A protein surface that mixes acidic side chains, a lysine and the backbone of short strands is difficult to recognize, because each polar group that a binder strips of water needs a partner in return. Here that surface belongs to the tRNA (adenine(22)-N(1))-methyltransferase of Oscillospiraceae, and the binder is a nanobody. No measurements underlie the structures or binding outcomes; both are predictions.

Target: MKLDKRLLVCAEMTEGSFVCDIGTDHGYLPAYLLRSEKCTKAIAADIGEKPLAAAKATFENEGIEGGQLILSDGLKNIPLDGVTDIVIAGMGGELISKIIDADERSRTCGANFILQPMTRASVLRRYLADNGFEVTEERAVWDGEFAYSVMKCRYTGVTYEISDVREQTGLTDASYEDGRKYIEKQLERMKKAADGMRNSRPAEAEKIDMTMEKIRKEKGI

Starting nanobody: QVQLVESGGGVVQAGGSLRLSCAASGSISRLSLLAWYRQAPGNVRRLVAAIFAGSGRTNYEDSVRGRFTISRDNAENTVSLQMNSLKPEDTAIYYCNVELGILVPGEEYESWGQGTQVTVSS

Predicted structure:
Amino acid sequence: MKLDKRLLVCAEMTEGSFVCDIGTDHGYLPAYLLRSEKCTKAIAADIGEKPLAAAKATFENEGIEGGQLILSDGLKNIPLDGVTDIVIAGMGGELISKIIDADERSRTCGANFILQPMTRASVLRRYLADNGFEVTEERAVWDGEFAYSVMKCRYTGVTYEISDVREQTGLTDASYEDGRKYIEKQLERMKKAADGMRNSRPAEAEKIDMTMEKIRKEKGI
Amino acid sequence: QVQLVESGGGVVQAGGSLRLSCAASGSISRLSLLAWYRQAPGNVRRLVAAIFAGSGRTNYEDSVRGRFTISRDNAENTVSLQMNSLKPEDTAIYYCNVELGILVPGEEYESWGQGTQVTVSS
């Protein structure tokens, strides 16, 4: 079985033996983790019955041992005893933030969170900083057309400030090809946004220009 | 519908050994994984060792590999954890856990034992 590139990075970031995959869809990530023995147990969770039926078929076709299928809206129905890693991937940054925020166990379970926002990564980064989740690793992924960020974080209870540069690009850097591509994509999007608002909201366009220059300087672009 | 009865905990000196046992009864034909977890004071519960009912394959937490052995008695539906070369950091409540292989919405998919204390003195 082959994972796409963004899910492979999620798998590589897992640390422990019991992984929970929120929004598992077809169950490919937990099946990969279990088959490769990177974990011993996994929960494949989804809000939809159709994705879980697909995940069940994946597990059965691959002879997967150690997997559990749970119908859940985010973390609500997930028993977290023993869970070492919680993956939330393929969702918007606002939804990921809401899933984490809605369950107090996110602050007590002791698990690593491995988060892959499809959109609005800046919103997610702000949420984590404001709510005491320390980002311990962030890795960019370029799939040939789209650039993504994958974040590993853990609850510490210590809130912190993040710069405009960190809000837009996180802890990614240009030392590797995918990091460079990700940062370039963020700059492209920011330039387009600034150009589109230059006449109607010139002060905001100028702030974006300044942030873009800071990004180029700090990331070596 | 699976009942678990744990035994074998206690107090032991560092370097010593203990054997934990967990007898499973009830609706056991669907068991797919049998495991031991532990929870140290002030910490979260973590997997220590597991044995898969189908393949017989075993997995261990890195900190116990080579010192602990999980085994299953085919005749008695008992899972055991032999703990050798015990260290003070092995002090914890140890829990037996089993999982069922087939998921039915609303059906309980796992069962836990009550926990047994293991204390390793230095």

Residues belong to the nanobody unless assigned to the target. At the start, the binding loop CDR1 rests against target K41, CDR2 meets target E37, T40, E65 and G66, and CDR3 reaches target K41, P79 and the strand around Q68. Each variant is made from, and compared with, the current lead, initially this design.

In the presence of L33I+F52W, predicted binding appears greatly diminished. In the current lead, L33 of CDR1 lies against target K41, and F52 of CDR2 covers target T40, E65 and G66. The variant cannot be placed reliably. Either the shifted branch of isoleucine or the larger indole ring may spoil the fit.

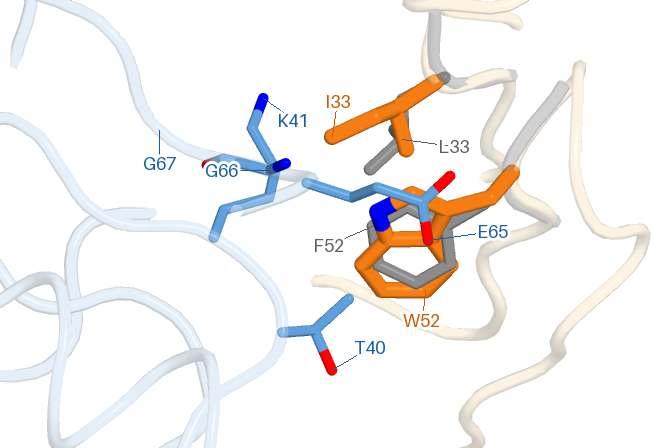
L33I+F52W overlaid on the earlier pose near target T40, K41, E65 and G66, with old side chains gray, new ones orange and target residues blue. Throughout, dashed lines are the polar contacts of just the one model drawn; the text goes by what most predictions agree on, which may be fewer bonds.

The R57N+L103P replacements sharply reduce predicted affinity. R57 of CDR2 forms salt bridges with target E37 and E65, while L103 of CDR3 touches target L69. No dependable complex emerges, perhaps because asparagine lacks the charge or because proline constrains the backbone.

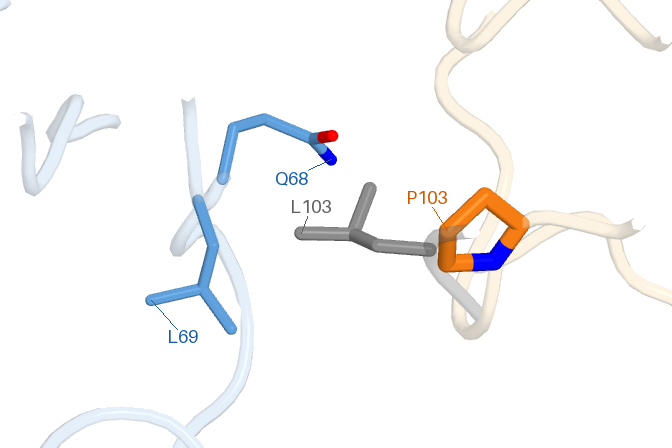
L103P overlaid on the earlier pose, beside target Q68 and L69.

The R57N+L103Y change seems to hurt badly in the model. Tyrosine avoids proline's constraint beside target L69, yet the binding geometry is again uncertain. Suspicion falls on the shared loss of arginine, although both replacements for L103 could also be harmful.

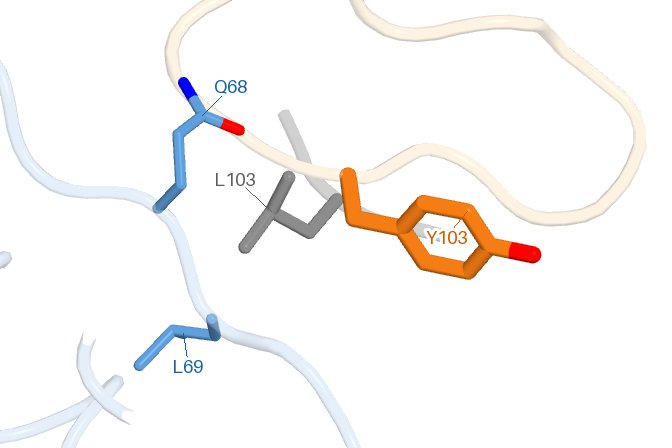
L103Y overlaid on the earlier pose, beside target Q68 and L69.

With E99S+L100Y, computed binding improves greatly, and this CDR3 variant becomes the current lead. E99 forms a salt bridge with target K41 and a hydrogen bond with target Q68; serine simply hydrogen-bonds to the lysine. Position 100 keeps its backbone hydrogen bond to target Q68, and Y109 gains one. R45 and P105 now meet target D81 and L71, respectively, while R57 no longer rests on target E37. A smaller residue at 99 may let the loop settle closer, but tyrosine's share cannot be separated.

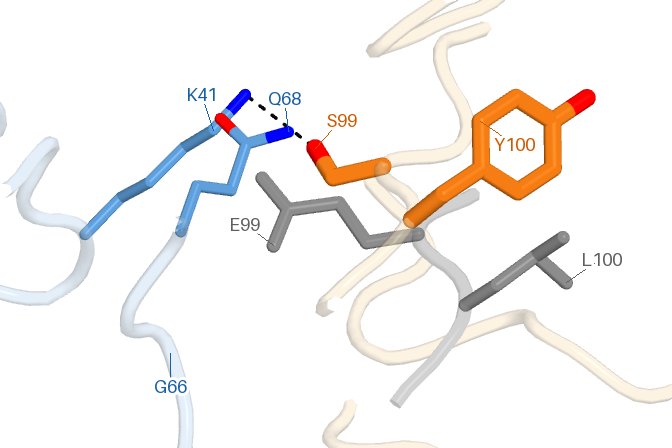
E99S+L100Y with target K41, G66 and Q68.

In the presence of F52V+S55K, modelled binding appears much weaker, with no trustworthy pose. Valine removes the ring that covers target E65 and G66. Lysine complements that glutamate's charge, but may be unable to reproduce the short-range hydrogen bonding that S55 offers it from CDR2.

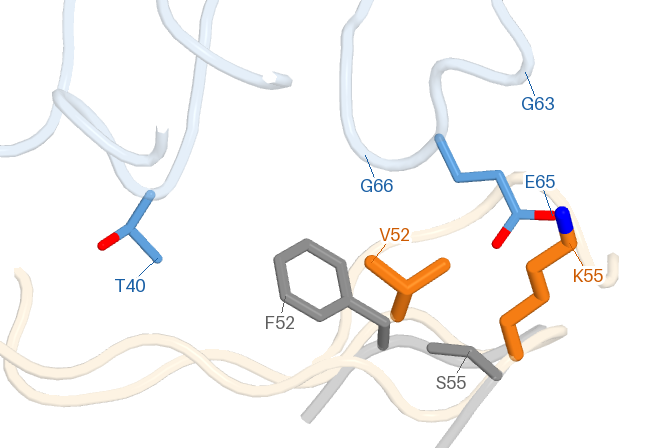
F52V+S55K with target T40, E65 and G66.

The S55N+Y109V replacements greatly reduce expected affinity. Asparagine lengthens a hydrogen-bonding partner of target E65, and valine shrinks the CDR3 side chain lying on target I70 and P79. Without a reliable structure, neither can be singled out.

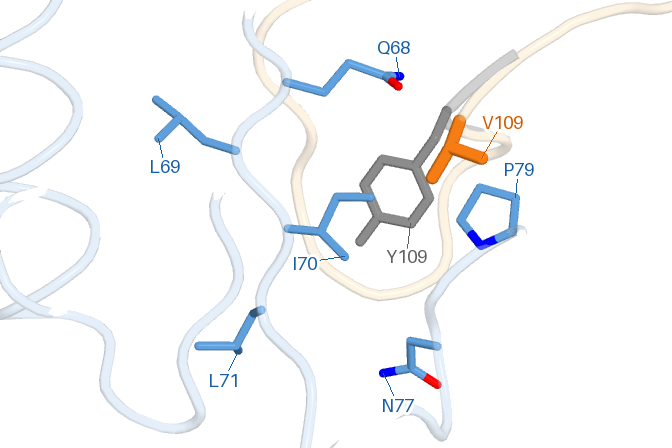
Y109V with target Q68, I70 and P79.

The R57I+N59Y change seems to hurt predicted binding severely. In the current lead, R57 pairs with target E65, and its CDR2 neighbor N59 hydrogen-bonds to target T40. The variant has no well-defined placement, plausibly because its greasier side chains leave these polar groups unsatisfied.

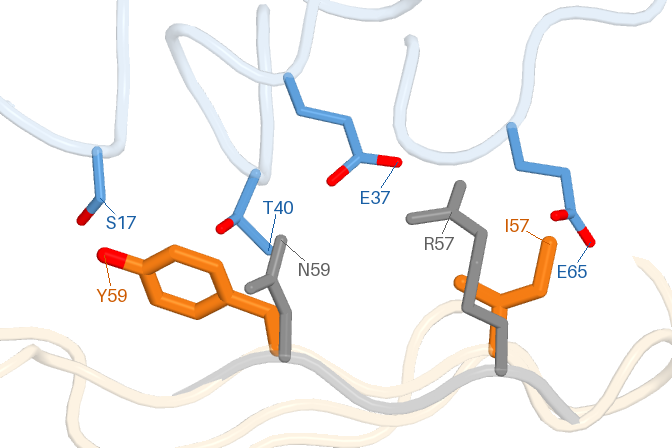
R57I+N59Y overlaid on the earlier pose, near target E37, T40 and E65.

With S32T+S99G, computed binding suffers heavily. S32 of CDR1 only grazes target G66, and threonine finds no lasting contact. Glycine gives up the hydrogen bond to target K41 and merely brushes target Q68. The missing hydroxyl and a looser backbone are plausible causes, though S32T may contribute.

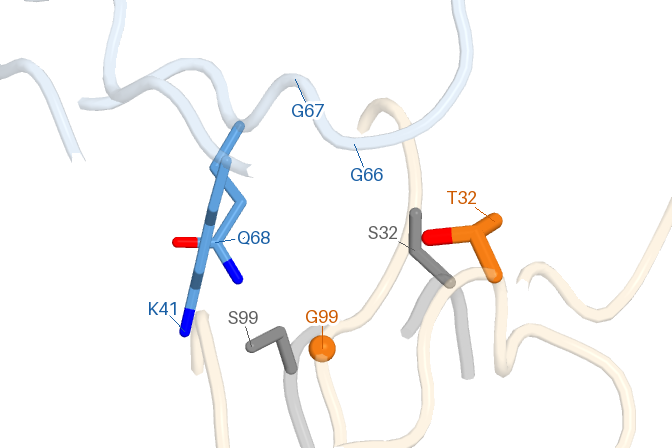
S32T+S99G with target K41, G66 and Q68.

In the presence of R57K+E110Q, predicted binding appears greatly diminished. Lysine pairs with target E37 where arginine pairs with target E65. In CDR3, the salt bridge from E110 to target K41 becomes a hydrogen bond, and its contact with target P79 disappears. F52 also leaves target G66 and R45 leaves target D81, although L33 gains target T40. Even conservative replacements can apparently rearrange a charge network.

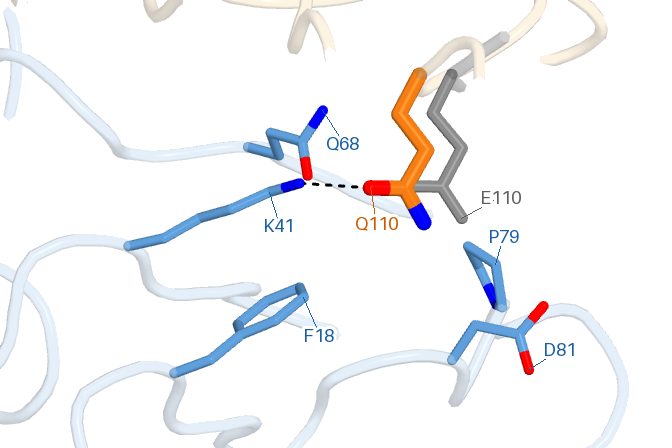
E110Q with target K41, P79 and D81.

The Y100D+L103I replacements strongly reduce modelled affinity. Aspartate loses the backbone hydrogen bond to target Q68, while isoleucine leans on that glutamine in place of leucine's faint contact with target L69. Farther away, S55 loses its backbone hydrogen bond to target E65, suggesting a disturbance that spreads beyond CDR3.

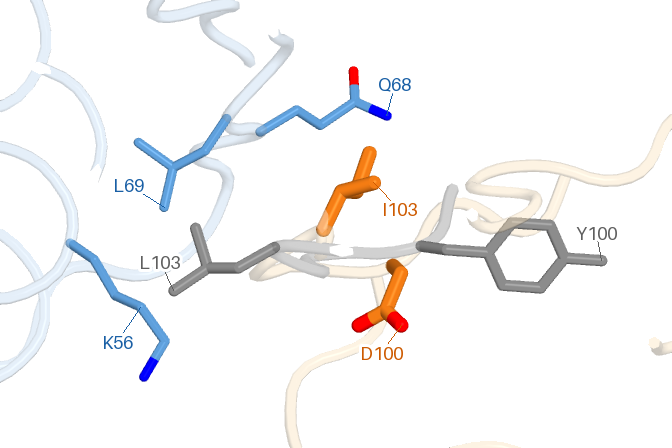
Y100D+L103I with target K56, Q68 and L69.

The N97I+S99F change seems to do substantial harm in the model. Position 97 of CDR3 loses its marginal contact with target K41, and phenylalanine trades serine's hydrogen bond for packing against target F18 and K41. New contacts include a salt bridge from R45 to target D81, but F52 and N59 lose packing on target G66 and T40, respectively. Covering a lysine while removing a polar partner may be costly.

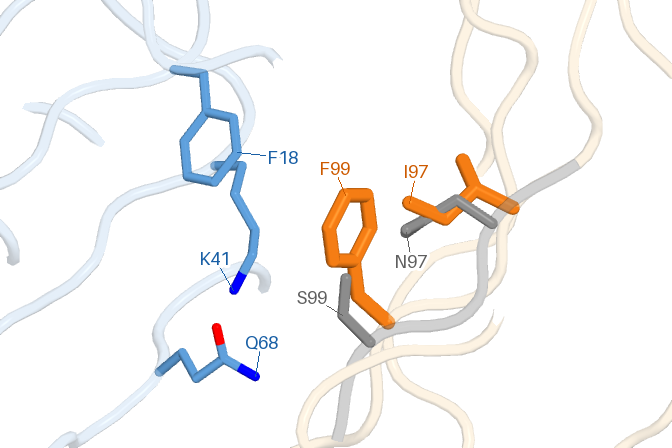
N97I+S99F with target F18, K41 and Q68.

With G54I+S99T, expected binding suffers greatly. Position 54 of CDR2 skims target E65 either way, and threonine keeps the hydrogen bond to target K41 while adding packing there and on target Q68. Among other shifts, F52 moves from target G66 toward target T40. The contacts do not explain so large a loss; replacing a loop glycine may strain the backbone.

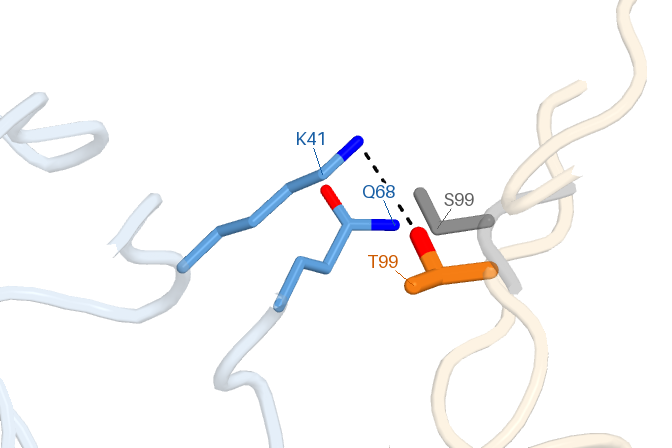
S99T with target K41 and Q68.

In the presence of P105R+Y109V, predicted binding appears enhanced, and this variant becomes the current lead. Position 105 of CDR3 exchanges packing on target L71 for a salt bridge to E49 on a target helix. Valine preserves tyrosine's contacts with target I70 and P79 and the backbone hydrogen bond to target Q68, while R45 and W112 withdraw from target D81. The new ion pair is a plausible source of the gain, though untested alone.

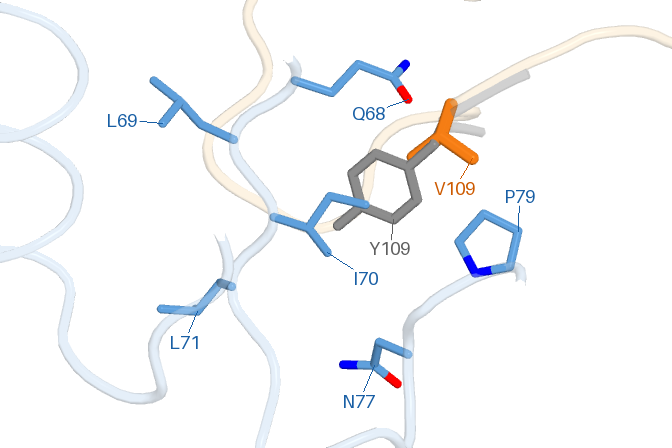
Y109V with target Q68, I70, L71 and P79.

The L33V+S55N replacements sharply reduce computed affinity and leave the pose unresolved. Valine shortens the side chain resting on target K41, and asparagine again alters the partner of target E65. Because Y109V is tolerated alongside P105R, S55N is the likelier liability in S55N+Y109V and a suspect here too.

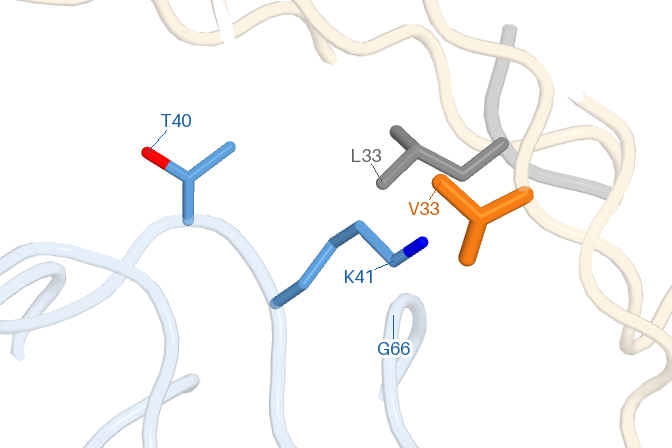
L33V with target T40, K41 and G66.

The F52V+G101N change seems to hurt predicted binding badly, and no credible complex results. Valine again removes the ring over target E65 and G66, while asparagine adds a side chain where CDR3 just grazes target G67 and Q68. The recurrence implicates F52V without clearing G101N.

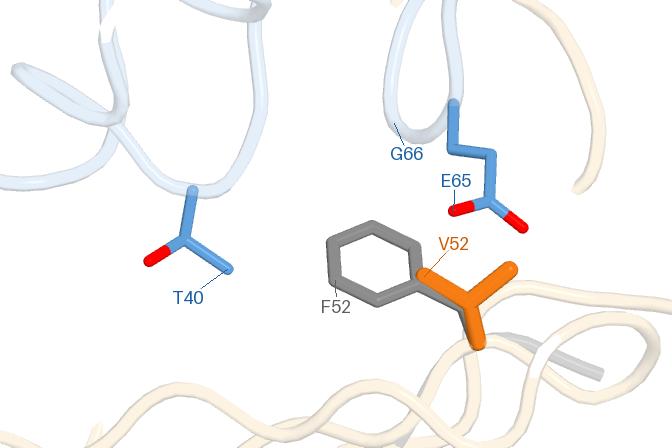
F52V overlaid on the earlier pose, near target T40, E65 and G66.

The best design overall carries E99S+L100Y+P105R+Y109V. It is predicted to bind far better than the start, through a confidently modelled interface.

Final nanobody: QVQLVESGGGVVQAGGSLRLSCAASGSISRLSLLAWYRQAPGNVRRLVAAIFAGSGRTNYEDSVRGRFTISRDNAENTVSLQMNSLKPEDTAIYYCNVSYGILVRGEEVESWGQGTQVTVSS

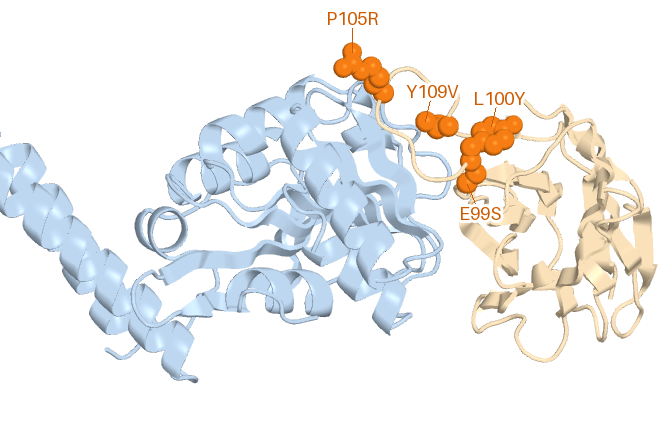
The whole final complex, with the target pale blue, the nanobody pale orange and side chains that differ from the start as orange spheres.

The predictions favor a CDR3 that follows the target's strand, with backbone hydrogen bonds from positions 100 and 109 to target Q68, from L103 to target L69 and from V104 to target L71. Valine at 109 suffices to cover target I70 and P79, and arginine at 105 reaches target E49. Around target K41, the preferred arrangement is leucine at 33, a small hydroxyl side chain at 99 and a carboxylate at 110. In CDR2, it is phenylalanine at 52 over target E65 and G66, serine at 55 bonding to target E65, arginine at 57 bridging target E37 and E65, and asparagine at 59 bonding to target T40. Framework Y37 and R46 add contacts around target G82 to T84.

Because every replacement comes paired with another, the cautions are inferences. The predictions discourage resizing F52, lengthening S55, exchanging R57 even for lysine, neutralizing E110, removing the hydroxyl at 99 and giving side chains to loop glycines 54 and 101.